The target was flavodoxin from a bacterium of the Terrabacteria group.

Target sequence: MKTIIVYESTHHGNTKKLVDAIAAAHHVAIIDVTAAARADLSQYETIGIASGVAFGKLYAASEAFVAEGLPEGKNVFFLYTCGKDSGKYADKVSALAEQKNCRVLGVYGCLGYDTYGPFRFIGGIAKGHPNSEDVAQAVAFVGNILKNK

Starting binder sequence: MSKIKKKIEKLDNGNLALVLKVEDDVDLEEVKKAIVKFYLFLIDNDYDELDGVSQKVIIEFPDGEEFNPEEDGITSDEELEEFFEKLKEKVKNR

The predicted pose of the binder on its target:
Amino acid sequence: MKTIIVYESTHHGNTKKLVDAIAAAHHVAIIDVTAAARADLSQYETIGIASGVAFGKLYAASEAFVAEGLPEGKNVFFLYTCGKDSGKYADKVSALAEQKNCRVLGVYGCLGYDTYGPFRFIGGIAKGHPNSEDVAQAVAFVGNILKNK
Amino acid sequence: MSKIKKKIEKLDNGNLALVLKVEDDVDLEEVKKAIVKFYLFLIDNDYDELDGVSQKVIIEFPDGEEFNPEEDGITSDEELEEFFEKLKEKVKNR
């Protein structure tokens, strides 16, 4: 299964931390979302999208990639990091991917140190995240995706 | 030490607004704390719409003047910064 993860990581490198560990453990390519918008991804069977969350949604470039840059008919999965998890942050992008005849294989979310928006007024939230357990769970999540396609 | 009276009101469109009744010399740090609590409340109670979290915040001064600069609520860091820059100027002129 030829797999690439398109990632968008800002602030504290929360999402990059997950994606780097996944790439170290599994045979997957990684690409920054800005570069992915200009790349031909048609060769990949499976495309992961990894982003932070602000104001209740994935970062703007990641949402735009799913809407406009994601090829049709692919297997996809989502990873996100957030200060406070609602469980719903990938719902919009999952629906967009399905409209493009993509199959959503799964979603993994974990906490990440977040100073975006109102959280900056209290010095951030979820300090110490992603921790080693969060990272290990992200690696295991992708391992299961690659096995069970 | 100024005391902020807080309430959550339901708007005609079904969205919630945080209404803060303040004194003329309100401490803006207390307004910030109230906004953080409201943001967490919105997330915890599934008020994060498909297009994200919008924070409608209304400040009421003792003379009945309202400070309500973001018609659709606060949806970004830029709007949050603008809200506080405008509020700081309003309080300074009281």

All structures and binding outcomes described here were computed, and none was measured.

Following Leu40Gln and Gly52Ala in the binder, the predicted complex was less stable than that of the starting design, which remained the incumbent. Leu40, in the first helix, had rested against the target's Lys84 and Phe119, whereas glutamine only grazed them. In the binder's loop, Ala52 lost glycine's faint contacts with target residues 55 to 57. Putting a polar amide beside an aromatic ring was a plausible cost, although the two replacements were not separated.

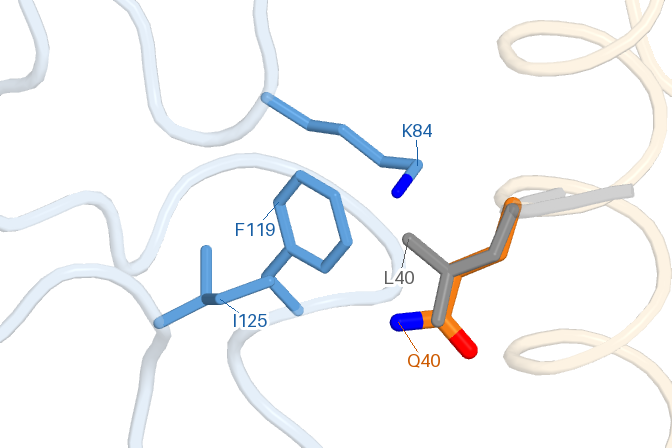
Leu40Gln beside the target's Lys84, Phe119 and Ile125, with the old side chain gray, the new one orange and target residues blue. Here and below, any dashes link polar atoms that lie close in one sampled model; some don't hold up in repeat predictions, and the text doesn't count them.

Upon replacement by Tyr39Leu and Asp77Leu, the modelled complex formed far less readily. Tyr39, in the first helix, had hydrogen-bonded to the backbone of the target's Phe55 and lain against Phe55, Pro118 and Phe119. Asp77, in the second helix, had touched the target's Tyr116, hydrogen-bonded to the Gly117 backbone and formed a salt bridge with Arg120. Leucine could supply none of these polar bonds, which may explain why no reliable binding arrangement emerged.

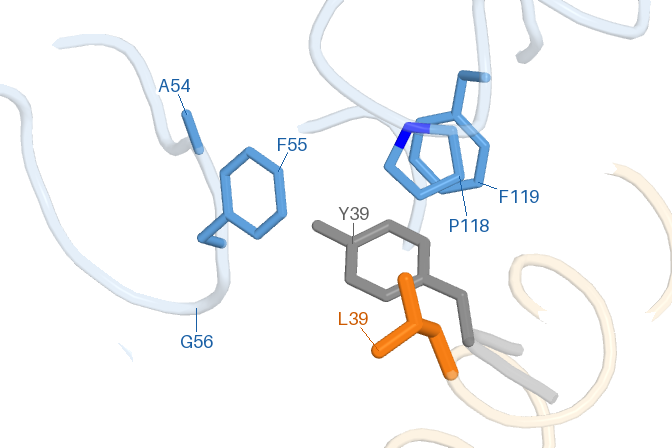
Tyr39Leu, laid onto the earlier design's pose, near the target's Phe55, Pro118 and Phe119.

The Asp51Glu and Leu80Ile replacements compromised predicted affinity. Glu51 preserved the loop's salt bridge to the target's Lys92, although neighbouring Leu50 lost contact with that lysine. In the second helix, Ile80 still met the target's Pro118 and Phe121 but no longer reached Gly117. Branching closer to the backbone may have suited this surface less well.

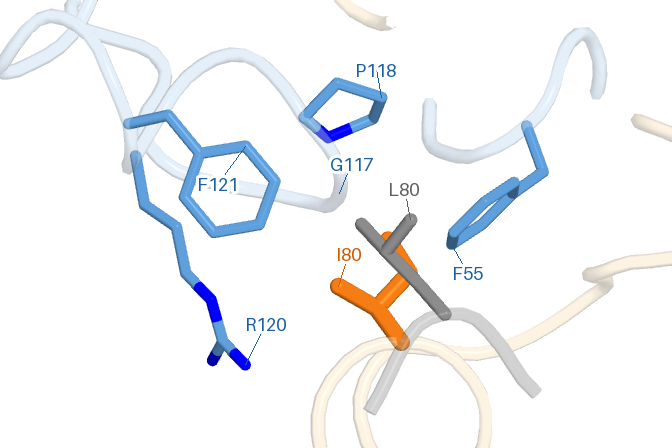
Leu80Ile with the target's Gly117, Pro118 and Phe121.

With Lys32Gln and Leu50Asp, predicted binding went up, and this design became the incumbent. Gln32, in the first helix, lay against the target's Phe121 as lysine had, while Asp50 gave up leucine's contact with the target's Lys92. The contacts did not explain the gain, though both replacements made the binder more negative, perhaps suiting a site rich in basic residues.

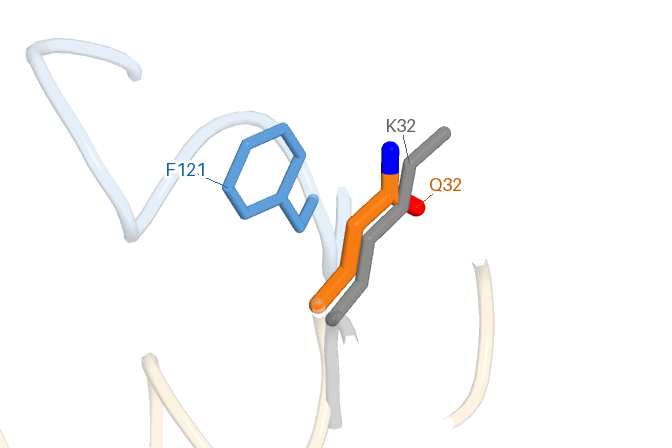
Lys32Gln next to the target's Phe121.

The design carrying Tyr39Trp and Asp51His was predicted to bind less strongly than the incumbent. Tryptophan covered the same three target residues as tyrosine but lacked the hydrogen bond to the Phe55 backbone. His51 lost the salt bridge to the target's Lys92 and merely brushed Lys57, and the binder's Asp48 lost a bridge to Lys88. Aromatic bulk apparently could not make up for the missing polar bonds.

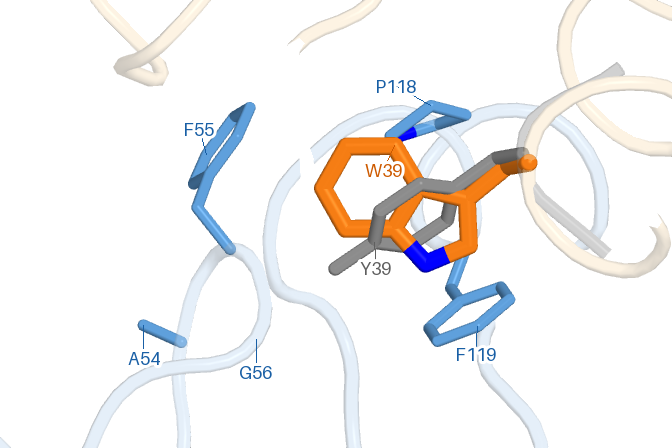
Tyr39Trp among the target's Phe55, Pro118 and Phe119.

Once Phe84Trp was introduced into the second helix, the modelled interaction persisted essentially unaltered, and the incumbent was kept. Either ring lay against the target's Phe121. Other contacts were rearranged, with the binder's Ile35 shifting from Pro118 to Phe121, so the larger ring seemed to be accommodated without benefit.

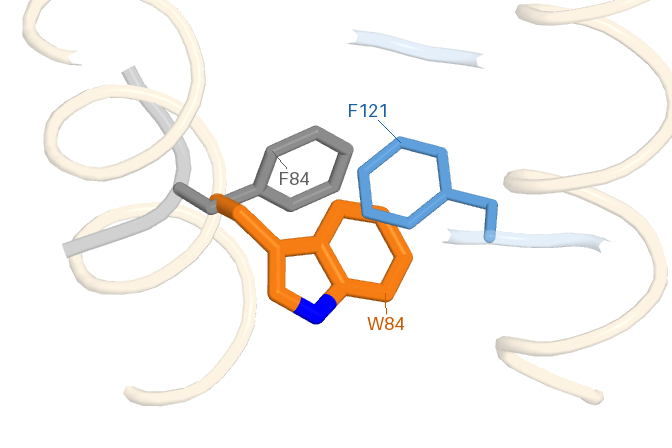
Phe84Trp beside the target's Phe121.

Following Thr75Asn and Glu81Asp, the computed complex was more stable, and both replacements were carried forward. Loop position 75 only skimmed the target's Phe55 before and after. Asp81, in the second helix, kept the salt bridge to the target's Arg120 with a shorter side chain. Elsewhere, the binder's Asp50 gained a backbone hydrogen bond to Lys92 and Val53 reached Gly56, while a few other contacts lapsed. The benefit may have been indirect and could not be assigned to either replacement.

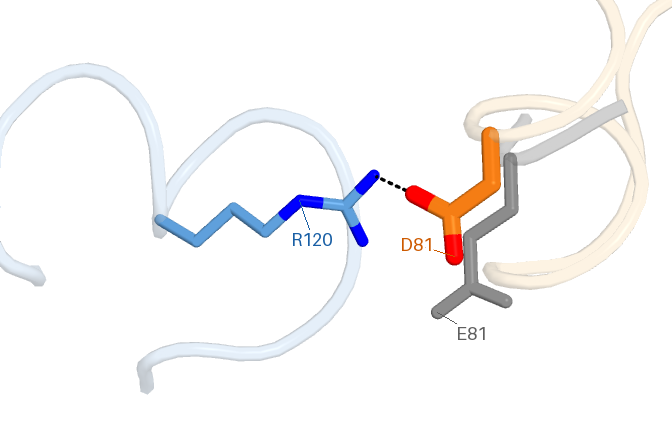
Glu81Asp with the target's Arg120.

Upon introduction of Asp50Ser and Asp81Glu, the complex was predicted to form less readily. Ser50 lost the hydrogen bond to the target's Lys92. Glu81 still paired with the target's Arg120, but the binder's Leu80 lost its contact with that arginine. The result was consistent with a preference for aspartate at one or both positions.

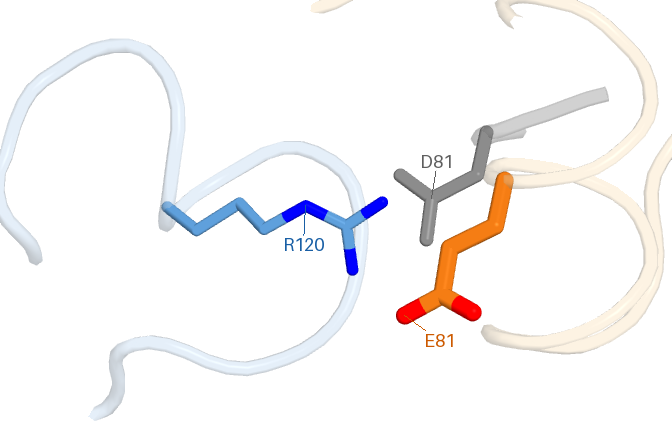
Asp81Glu with the target's Arg120.

The loop replacements Gly52Tyr and Val53Leu reduced expected affinity. Val53 had lain against the target's Phe55 and Gly56 and shared a backbone-to-backbone hydrogen bond with Phe55. Leu53 retained only the Gly56 contact, and Tyr52 found no lasting partner. Because glycine permits backbone conformations that other residues resist, its loss may have reshaped the loop, a possibility that also applied to the earlier alanine.

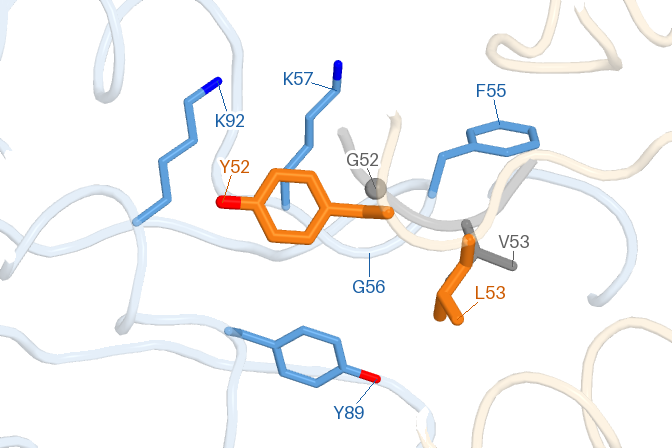
Gly52Tyr and Val53Leu near the target's Phe55, Gly56 and Lys57.

With Ile43Phe alone, predicted binding went down sharply. Ile43, in the first helix, had fitted against the target's Lys84 and Ser86. With phenylalanine, the binder could not be placed on the target with confidence, suggesting that there was too little room for a rigid ring.

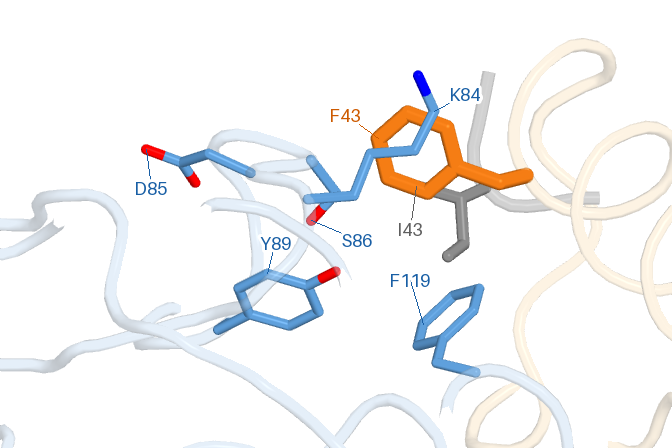
Ile43Phe near the target's Lys84 and Ser86.

When the Gln55Met design was assessed, it was predicted to bind more strongly, and it became the incumbent. The binder's Gln55, a loop residue, had made only glancing contact with the target's Phe55 and Pro118. Methionine settled against Pro118, and its flexible, nonpolar chain probably complemented the proline ring better than an amide did. The binder's Val53 lost its Gly56 contact in the process.

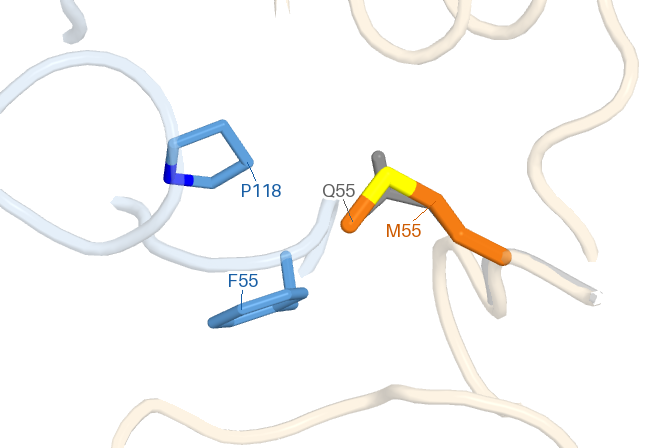
The binder's Gln55Met beside the target's Phe55 and Pro118.

Once Leu80Glu was introduced, the modelled interaction weakened. Glutamate still touched the target's Gly117, Pro118 and Phe121 and formed a salt bridge with Arg120, but the binder's Asp77 lost its own bridge to that arginine. One ion pair had thus replaced another, at the likely cost of placing a charge against a largely nonpolar surface.

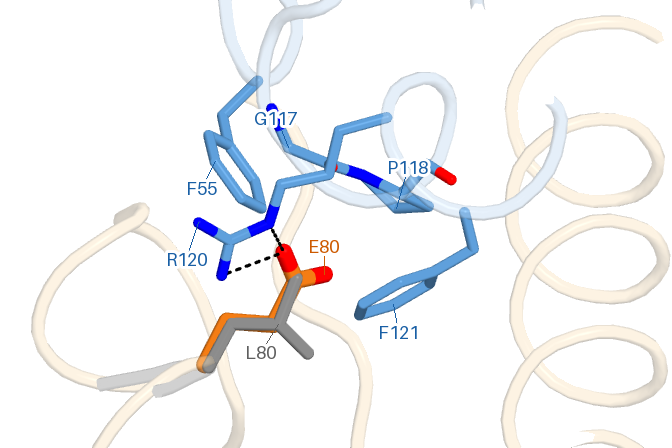
Leu80Glu among the target's Gly117, Pro118, Arg120 and Phe121.

Following Gln32Asp and Asn75Glu, the predicted complex was far less stable. Position 32 still met the target's Phe121, and position 75 still grazed Phe55, so the contacts did not account for the loss. Both new carboxylates lay near aromatic rings without forming salt bridges, which suggested that negative charge was not useful everywhere.

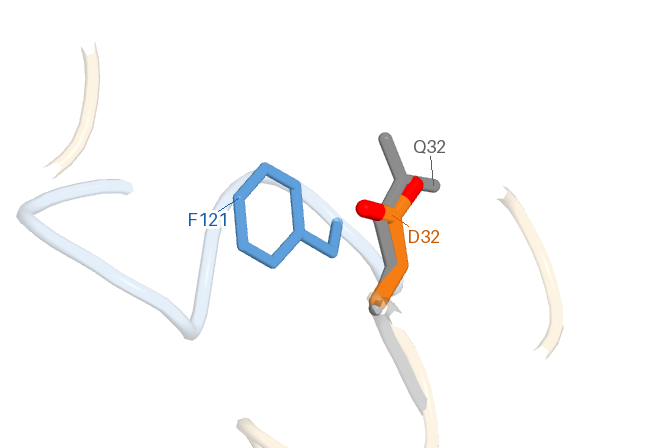
Gln32Asp next to the target's Phe121.

Upon replacement by Tyr39Ser and Leu80Thr, the computed complex formed much less readily, and no dependable binding arrangement was found. Both original side chains had covered the target's Pro118 and neighbouring aromatic rings. Small polar residues presumably left that surface exposed, and serine was probably too short to reproduce tyrosine's hydrogen bond.

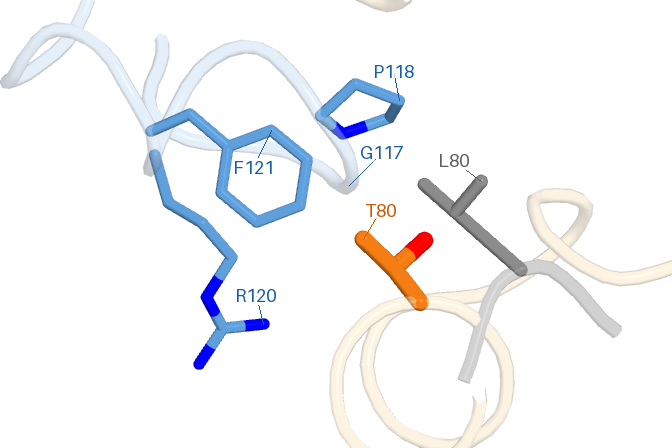
Leu80Thr near the target's Pro118, Arg120 and Phe121.

The Tyr39Trp and Leu80Trp replacements severely compromised predicted affinity. Trp39 reached the target's Tyr116 but again lacked the hydrogen bond to Phe55, and Trp80 lost leucine's contact with Arg120. Despite some new contacts elsewhere, the binder's Val53 lost its backbone bond and packing with Phe55, and Met55 left Pro118. The two large rings may have displaced the binder's loop.

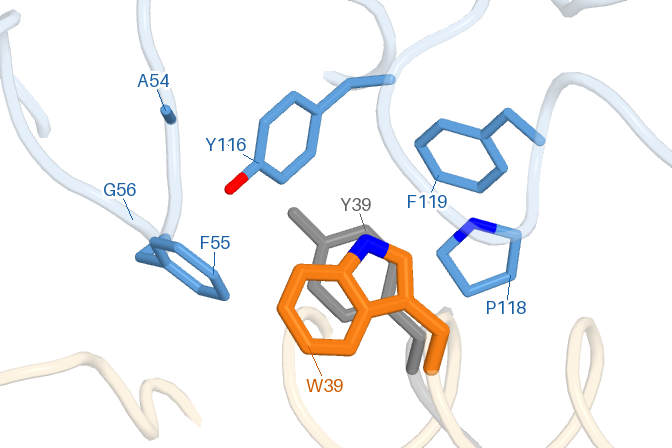
Tyr39Trp with the target's Phe55, Tyr116, Pro118 and Phe119.

With Val53Phe, predicted binding stayed about the same, and the incumbent was retained. Phenylalanine preserved the backbone hydrogen bond and packing with the target's Phe55 and added contact with Gly56. The binder's Met55 and Ile74 also came to touch Phe55. That these additions brought no clear gain suggested that the backbone bond mattered more here than side-chain size.

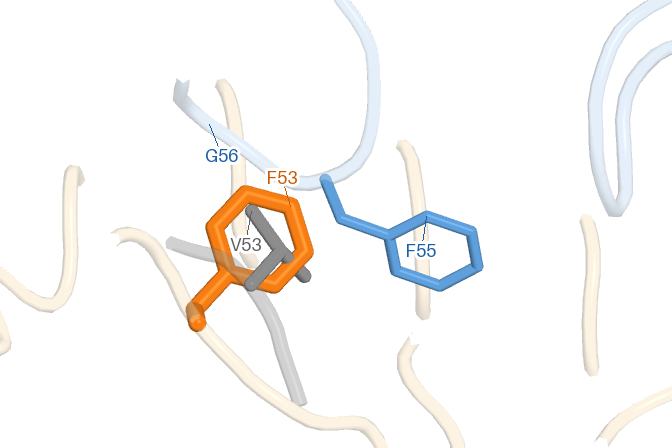
Val53Phe beside the target's Phe55 and Gly56.

The best design overall carried Lys32Gln, Leu50Asp, Gln55Met, Thr75Asn and Glu81Asp. It was predicted to bind far better than the starting design, through a confidently modelled interface.

Final binder sequence: MSKIKKKIEKLDNGNLALVLKVEDDVDLEEVQKAIVKFYLFLIDNDYDEDDGVSMKVIIEFPDGEEFNPEEDGINSDEELDEFFEKLKEKVKNR

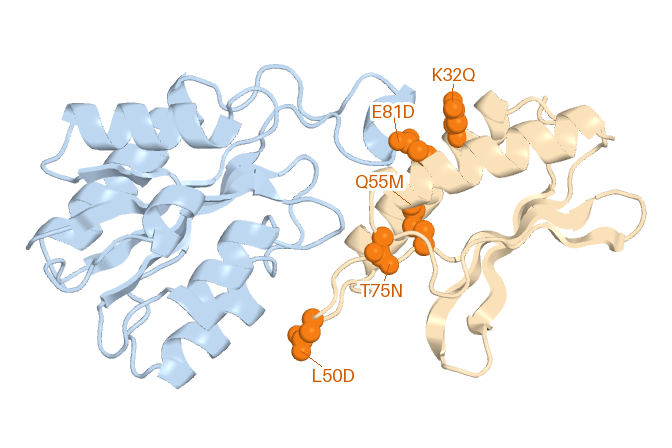
The whole final complex, with the target pale blue, the binder pale orange and side chains that differ from the start as orange spheres.

The predictions favored close-fitting, largely nonpolar cover for the target's Phe55, Pro118, Phe119 and Phe121. On the binder, this came from Ile35, Val36, Tyr39, Leu40, Met55, Leu80 and an aromatic residue at 84, with methionine at 55 the one gain traced to a single replacement. The favored designs held the backbone of the target's Phe55 through both Tyr39 and the main chain of residue 53, where valine or phenylalanine served, and they kept glycine at 52.

Around this core, the predictions favored acidic residues with definite partners on the target: Asp44 with Lys84, Asp46 with Lys88, Asp48 with Ser86, and Asp77 and Asp81 with Arg120, along with Asp50 and its backbone bond to Lys92. They disfavored a ring at binder position 43 and a carboxylate at 80. On the less direct evidence of paired replacements, they also argued against exchanging Tyr39 or Leu80 for larger or smaller residues, making position 40 polar, and placing acids at both 32 and 75.